User: Which surface does this nanobody cover on its target, large ribosomal subunit protein uL24 from Streptococcus equi subsp. zooepidemicus?

Target sequence: MFVKKGDKVRVIAGKDKGVEAVVLKALPKVNKVIVEGVAIIKKHQKPNSENPQGAIVEKEAPIHASNVQVLDKNGVAGRVGYKFVDGKKVRYNKKSGEVLD

Starting nanobody: QVQLVETGGGLVQPGGSLRLSCTASGFRFRYYAMNWVRQAPGKGLEWLSSINAFGDRPLYADSVKGRFTISRDNAKNTLYLQMNSLQPDDTAVYFCAKSYDGGGLEAIDYWGQGTQVTVSS

Predicted structure:
């Protein structure tokens, strides 16, 4: 999957279009990502010792990886390509040419 | 109900300095790139500067590079423009603007009301 945990991304589609934030988790099996502050849903937390009555909490729902582009170190969003540098396969930003790894 | 409110404009002598502020509400300021744009009397909009949501990647138009500094305080939902070495040609209404994408005037979805900056003897 072209996007990894810790990547800085821009959301390019949907209600959160334009958001720039960090990938909290990548879900390769379903081609989805969890991005900080994106696709916030409200969820009922079951009662526990800290909140005996339960609570309503907000958390990021997964979004499809096609809805984000990775930002390079210069802040340019682009599609991810692959190339060899010093014998190692690395990701690069196809728009800027900057290595992402 | 997005609101962008610019403050800090005014009259200043040539060579002087001024700091503009823009307070944002009605959206999650932390997550969006922000811009400064100006309109001189009888002229069109001129993009001046942008800063990414993280606050670590400022960009400047050539006309203001070296004289103007953009910054943001995400804890205060505030965008800043420090303007040094002001000249009469810098006289304009200065707008704070929110991006919905990474680039330029075409990517702006919300505008402030603007603050007047006048550089005159």
């Amino acid at each position: 999957m072209f996007v990894k945990k810790g990547d800085k991304v821009r959301v390019i589609a949907g209600k959160d279009k334009g958001v720039e934030a960090v990938v909290l988790k990548a879900l390769p099996k379903v081609n989805k990502v969890i991005v900080e502050g994106v696709a916030i849903i409200k969820k009922h937390q079951k009662p526990n010792s800290e909140n005996p009555q339960g609570a309503i909490v907000e958390k990021e729902a997964p979004i499809h990886a096609s809805n984000v582009q990775v930002l390079d170190k210069n802040g340019v969003a682009g599609r991810v390509g692959y190339k060899f540098v010093d014998g190692k396969k690395v990701r690069y930003n196809k728009k800027s040419g900057e290595v992402l790894d | 109900q997005v609101q962008l409110v610019e403050t800090g404009g005014g009259l200043v002598q040539p060579g002087g300095s001024l700091r503009l502020s823009c307070t944002a509400s009605g959206f999650r300021f932390r997550y969006y790139a922000m811009n400064w744009v100006r309109q001189a009397p009888g002229k069109g909009l001129e993009w001046l500067s942008s800063i990414n949501a993280f606050g670590d990647r400022p960009l400047y138009a050539d006309s203001v590079k070296g004289r103007f500094t953009i910054s943001r305080d995400n804890a205060k939902n505030t965008l800043y423009l420090q303007m040094n070495s002001l000249q009469p040609d810098d006289t304009a209404v200065y707008f704070c603007a929110k991006s919905y994408d990474g680039g330029g005037l075409e990517a702006i979805d919300y505008w402030g009301q603007g603050t007047q900056v006048t550089v005159s003897s």

Reply: It covers the target strand from G18 to V22 and its surroundings, including basic K8, R10 and K17 and acidic D16 and E36. The binder's CDR1 and CDR2 loops meet that strand, while CDR3 reaches target R10 and K17. Numbering is sequential along each chain and follows no antibody scheme. All structures and binding effects here are computed, not measured.

User: What does Y32V/A33K do?

Reply: In CDR1, binder Y32 rests against target G18 and V19, and binder A33 grazes target E20. The candidate ranks far lower than the start, which remains the parent sequence. No reliable pose emerges. Valine may be too short to replace the ring, or lysine may not fit despite the nearby acid.

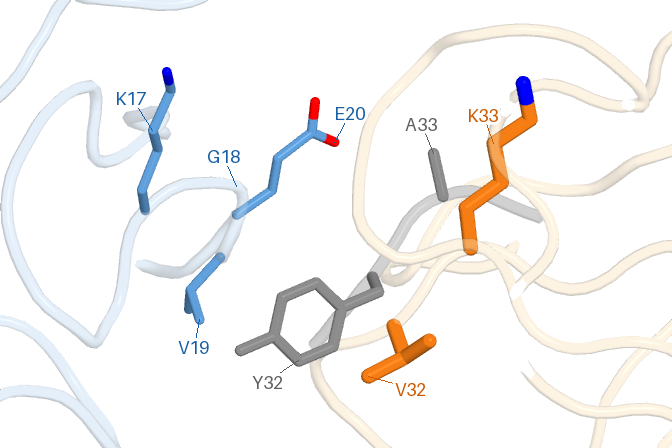
Y32V/A33K is shown near target K17, G18, V19 and E20, with old side chains gray, new ones orange and target residues blue. These views use one predicted model apiece and draw its polar contacts as dashes; only those that persist from model to model count as bonds in the text.

User: How does R30Y fare?

Reply: Binder R30, also in CDR1, has only marginal contact with target E20 and E36. Tyrosine makes a much poorer predicted binder, with no dependable placement, and is dropped. Such light contacts hardly explain the loss, though a positive charge may be useful near these acids.

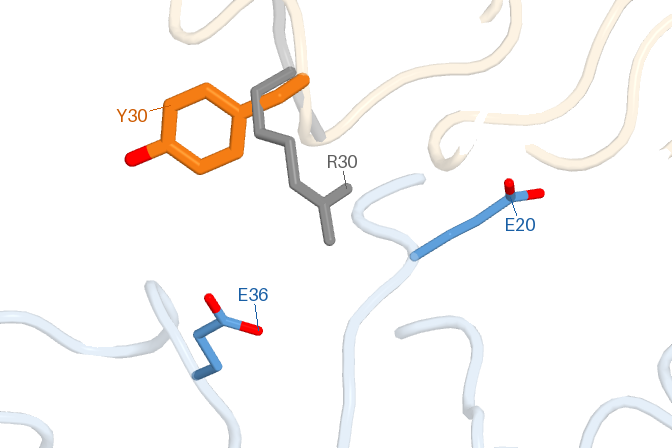
R30Y is overlaid on the parent's pose beside target E20 and E36.

User: And Y31F?

Reply: Binder Y31 lies against target V19, A21, E36 and G37, and its backbone hydrogen-bonds to that of target E20. The modelled interaction gets stronger, so Y31F enters the parent sequence. Phenylalanine keeps the same contacts. Since only the hydroxyl is removed, this partly nonpolar patch probably prefers a ring with no polar group to bury.

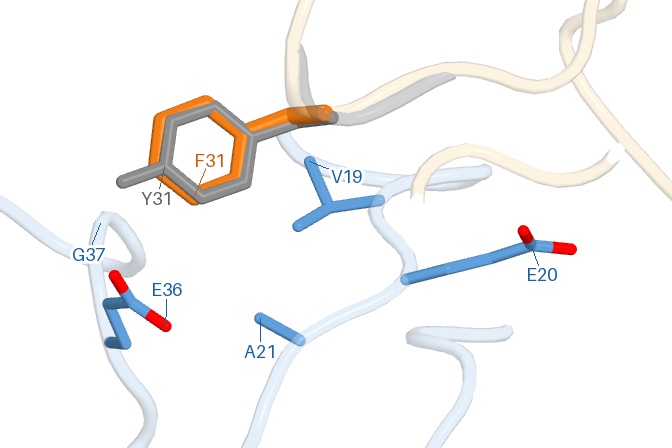
Y31F is shown among target V19, E20, A21, E36 and G37.

User: What happens with Y32L/F54M?

Reply: Binder Y32 covers target G18 and V19, while F54 in CDR2 sits against target K8, E20, A21 and V22. This candidate scores far below the parent sequence and is set aside. Its pose is uncertain. Both replacements are hydrophobic, so flat ring shape may matter at one or both positions.

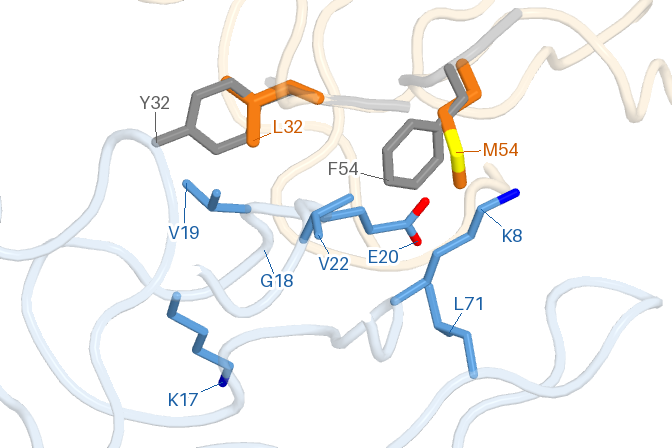
Y32L/F54M is shown with target K8, the K17 to E20 stretch, V22 and L71.

User: What about Y32F/Y100P?

Reply: Binder Y32 still meets target G18 and V19. In CDR3, Y100 leans on target K17 and shares a backbone hydrogen bond with target G18. The pair ranks lower and is not kept. Binder F32 preserves its contacts, while P100 keeps the backbone bond but loses the packing on target K17. The cost could come from proline's rigidity or from the missing hydroxyl at 32.

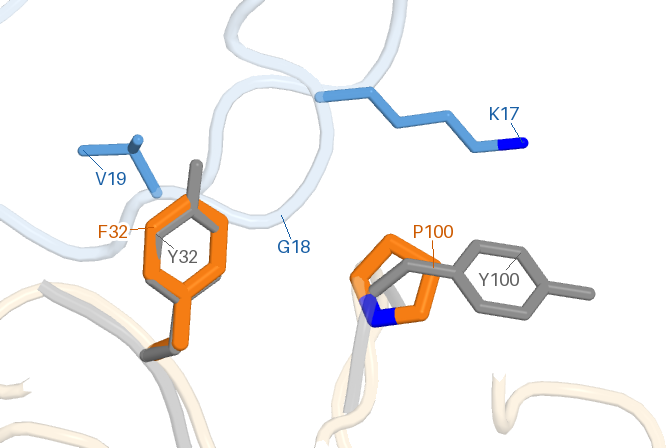
Y32F/Y100P is shown beside target K17, G18 and V19.

User: How does A33I/Y100H compare?

Reply: Binder A33 scarcely reaches target E20, and binder Y100 engages target K17 and G18. The result is a better predicted binder, and both mutations join the parent sequence. Binder I33 now presses against target E20, whereas H100 only brushes target K17 and G18. Isoleucine plausibly fills space that alanine leaves empty, but neither mutation is tested alone.

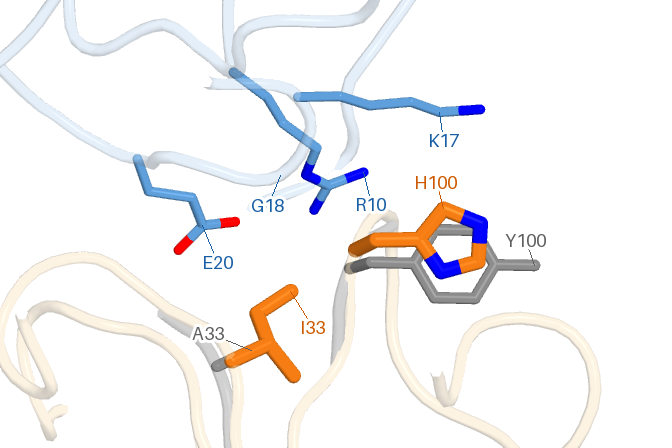
A33I/Y100H is shown with target R10, K17, G18 and E20.

User: What does R30Y do in this background?

Reply: In the current parent sequence, binder R30 forms a salt bridge with target E36. With tyrosine, the modelled interaction gets much weaker, so arginine stays. Y30 finds no lasting contact with the target, presumably because a neutral ring cannot replace the charge pairing.

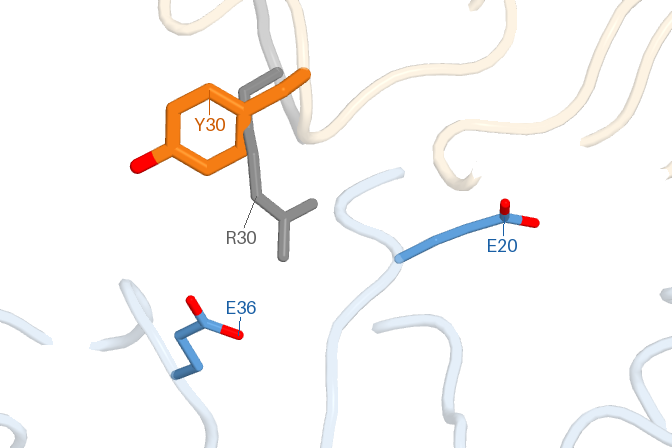
R30Y is shown next to target E20 and E36.

User: And R30D/N52L?

Reply: Binder R30 pairs with target E36, and N52 in CDR2 lightly touches target E20. The candidate ranks far lower and is discarded. It cannot be placed with confidence. Aspartate would be expected to repel these target acids, although leucine may contribute to the loss too.

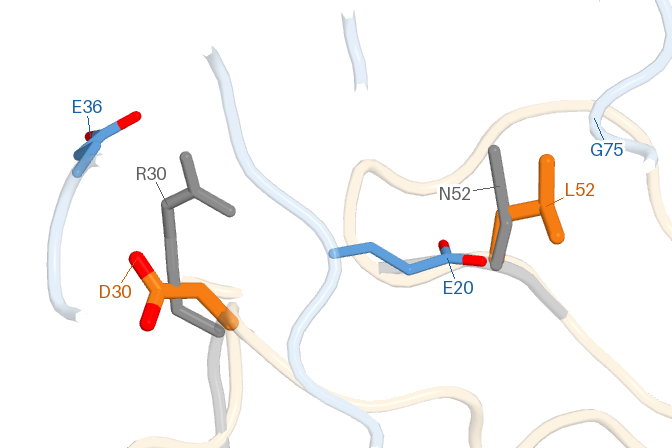
R30D/N52L is overlaid on the parent's pose near target E20, E36 and G75.

User: What comes of I33A/D101H?

Reply: Binder I33 rests on target E20, and D101 in CDR3 makes a salt bridge with target R10. This pair scores below the parent sequence, which stands. Binder A33 hardly reaches target E20, and H101 only skims target R10 and G18. Lost packing and lost charge pairing are both plausible causes.

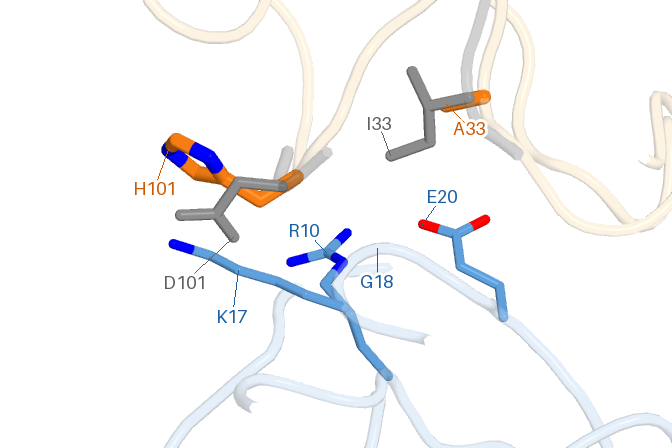
I33A/D101H is shown with target R10, K17, G18 and E20.

User: How about N52S/A53G?

Reply: Binder N52 grazes target E20, while binder A53 lies against that glutamate and hydrogen-bonds to it through its own backbone. The candidate is a far poorer predicted binder and is not carried forward. Both new residues make only faint contact with target E20, and the hydrogen bond is gone. Glycine may loosen CDR2, or asparagine may be needed to shape the turn.

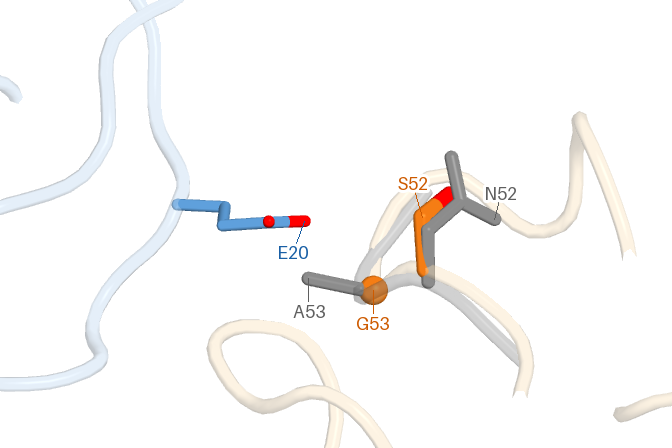
N52S/A53G is shown beside target E20.

User: What is predicted for F54K/D101N?

Reply: Binder F54 spans target K8 and E20 to V22, and binder D101 pairs with target R10. The modelled interaction becomes much weaker, leaving the parent sequence unchanged. There is no trustworthy pose to inspect. Lysine would put a positive charge near target K8 in place of a ring, and asparagine would remove the charge facing target R10, so either could hurt.

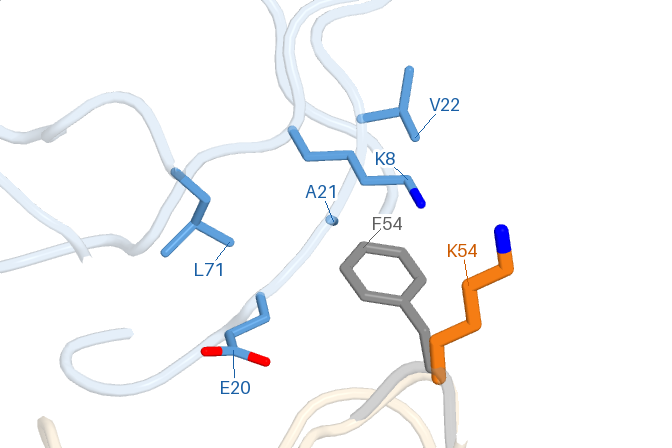
F54K is overlaid on the parent's pose among target K8, E20, A21, V22 and L71.

User: And F31Y/D56S?

Reply: Binder F31 occupies the patch formed by target V19, A21, E36 and G37. Binder D56, which bridges to target K8 in the starting design, only just reaches it in this parent. The candidate ranks lower and is dropped. Y31 retains the ring contacts and backbone bond, while S56 has no persistent partner. Elsewhere, binder R57 gains a hydrogen bond to target N74, and binder D101 loses its bridge to target R10. The result fits the earlier preference for phenylalanine at 31, though serine may share responsibility.

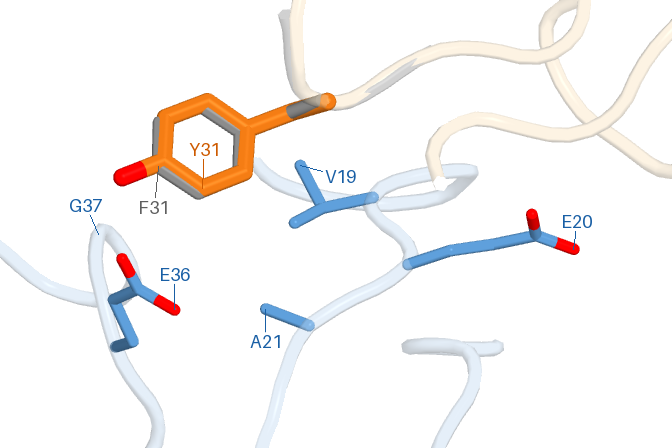
F31Y is shown among target V19, E20, A21, E36 and G37.

User: Where does H100F/D101H land?

Reply: Binder H100 brushes target K17 and G18, and binder D101 bridges to target R10. It scores below the parent sequence, so neither mutation stays. F100 gains packing against target K17 and a backbone hydrogen bond with target G18, but H101 only grazes those residues and target R10. Losing the salt bridge may outweigh the added contact, consistent with the other candidate carrying D101H.

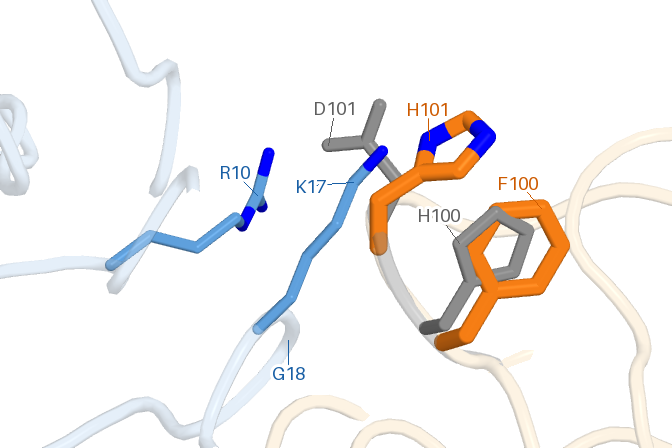
H100F/D101H is shown with target R10, K17 and G18.

User: What does R30I do?

Reply: It replaces the binder arginine that pairs with target E36. The candidate ranks much lower, and R30 is retained. Isoleucine makes no stable contact with the target. As with tyrosine, hydrophobic bulk seems no substitute for a long, positively charged side chain.

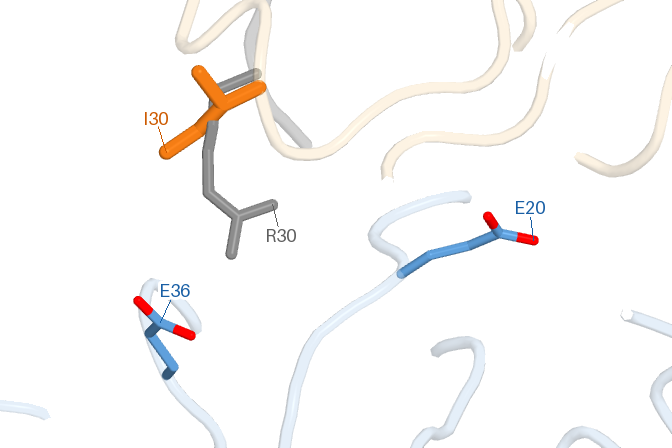
R30I is shown next to target E20 and E36.

User: And R30I/F31K?

Reply: Binder R30 bridges to target E36, and binder F31 lies on target V19, A21, E36 and G37, with a backbone bond to target E20. Changing both gives a far poorer predicted binder, which is set aside. No convincing pose appears. Lysine probably suits the ring's patch badly, but R30I is already very costly alone, so the share due to F31K is unclear.

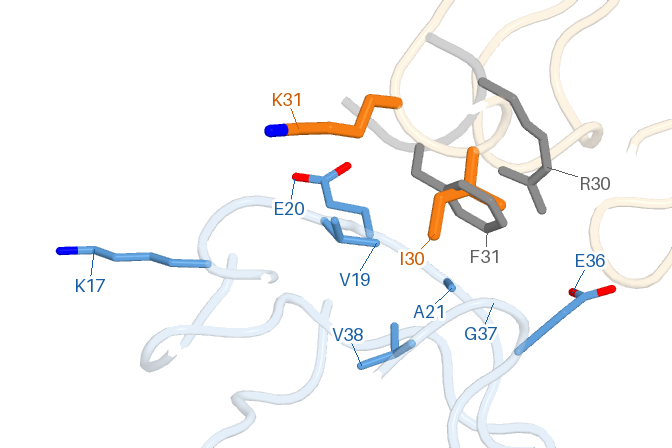
R30I/F31K is shown with target K17, V19 to A21 and E36 to V38.

User: How does R30N/H100G turn out?

Reply: Binder R30 has its salt bridge to target E36, while binder H100 lightly contacts target K17 and G18. The modelled interaction gets far weaker, and the parent sequence holds. N30 has no consistent target contact, although G100 makes a backbone hydrogen bond with target G18. Binder D101 leaves target R10 to pack and form a salt bridge with target K17. Asparagine likely lacks the reach and charge needed at 30, but the CDR3 rearrangement may also matter.

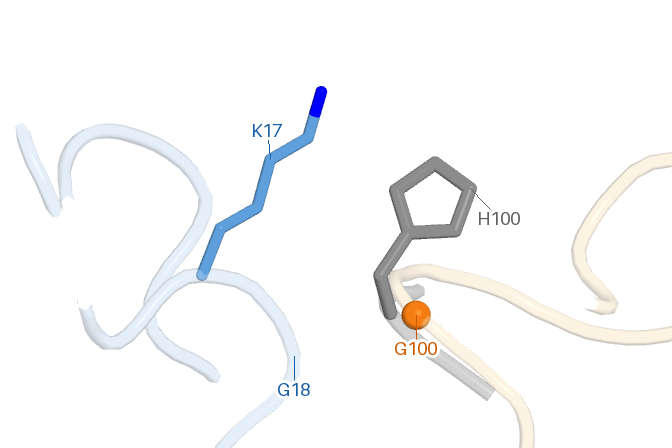
H100G is shown beside target K17 and G18.

User: What about R57V/G102T?

Reply: In CDR2, binder R57 hydrogen-bonds to the backbone of target K73 and rests on target N74. In CDR3, G102 scarcely meets target R10. This candidate scores above the parent sequence and replaces it. V57 keeps the contact with target N74 without the hydrogen bond, and T102 still only grazes target R10, so the contacts do not explain the gain. Removing a positive charge near target K73 might help, as might a stiffer CDR3.

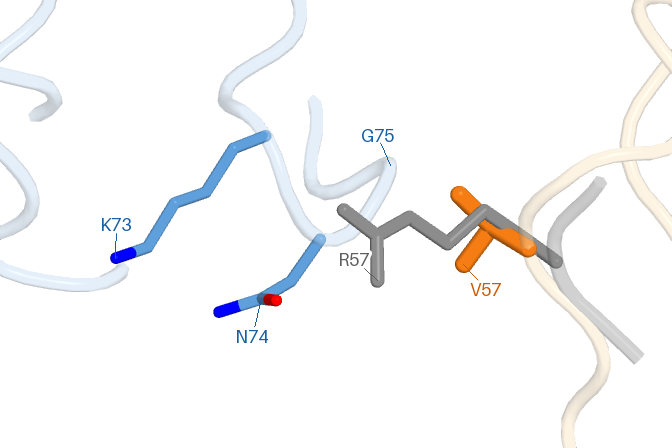
R57V is shown with target K73, N74 and G75.

User: Which candidate ranks highest overall?

Reply: The one carrying Y31F/A33I/R57V/Y100H/G102T, a far better predicted binder than the start. In its confidently modelled interface, binder R30 bridges to target E36 and hydrogen-bonds to the backbone of target E20. Binder D56 pairs with target K8, and binder H100 lies against target K17.

Its sequence is: QVQLVETGGGLVQPGGSLRLSCTASGFRFRFYIMNWVRQAPGKGLEWLSSINAFGDVPLYADSVKGRFTISRDNAKNTLYLQMNSLQPDDTAVYFCAKSHDTGGLEAIDYWGQGTQVTVSS

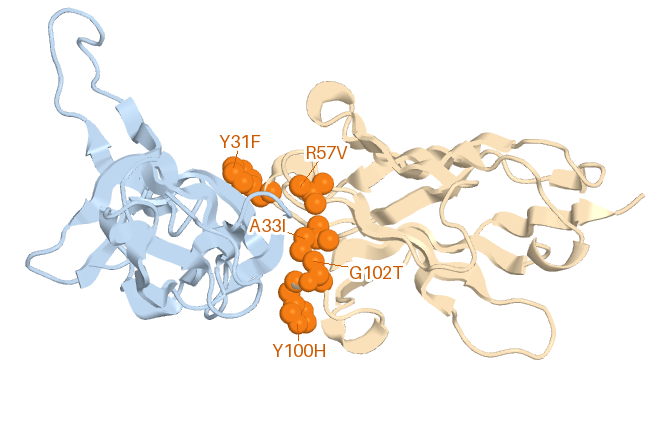
The whole complex is shown with the target pale blue, the binder pale orange and side chains that differ from the start as orange spheres.

User: So what does this target want from a binder?

Reply: The predictions most clearly favor arginine at binder position 30, facing target E36, and phenylalanine over tyrosine at 31, against target V19 and A21. Single mutations support both.

Paired mutations give less certain support for aromatic rings at binder 32 and 54 along the target strand, isoleucine at 33 and the N52 and A53 turn beside target E20, and aspartate at 101 opposite target R10. Binder V57, H100 and T102 belong to favored combinations, with their separate effects unknown. Binder R28 bridges to target D16 but is never varied.

The predictions argue against neutral or acidic replacements at binder 30. They also suggest avoiding the loss of the rings at 32 and 54, smaller residues in the CDR2 turn, and removal of the negative charge at 101.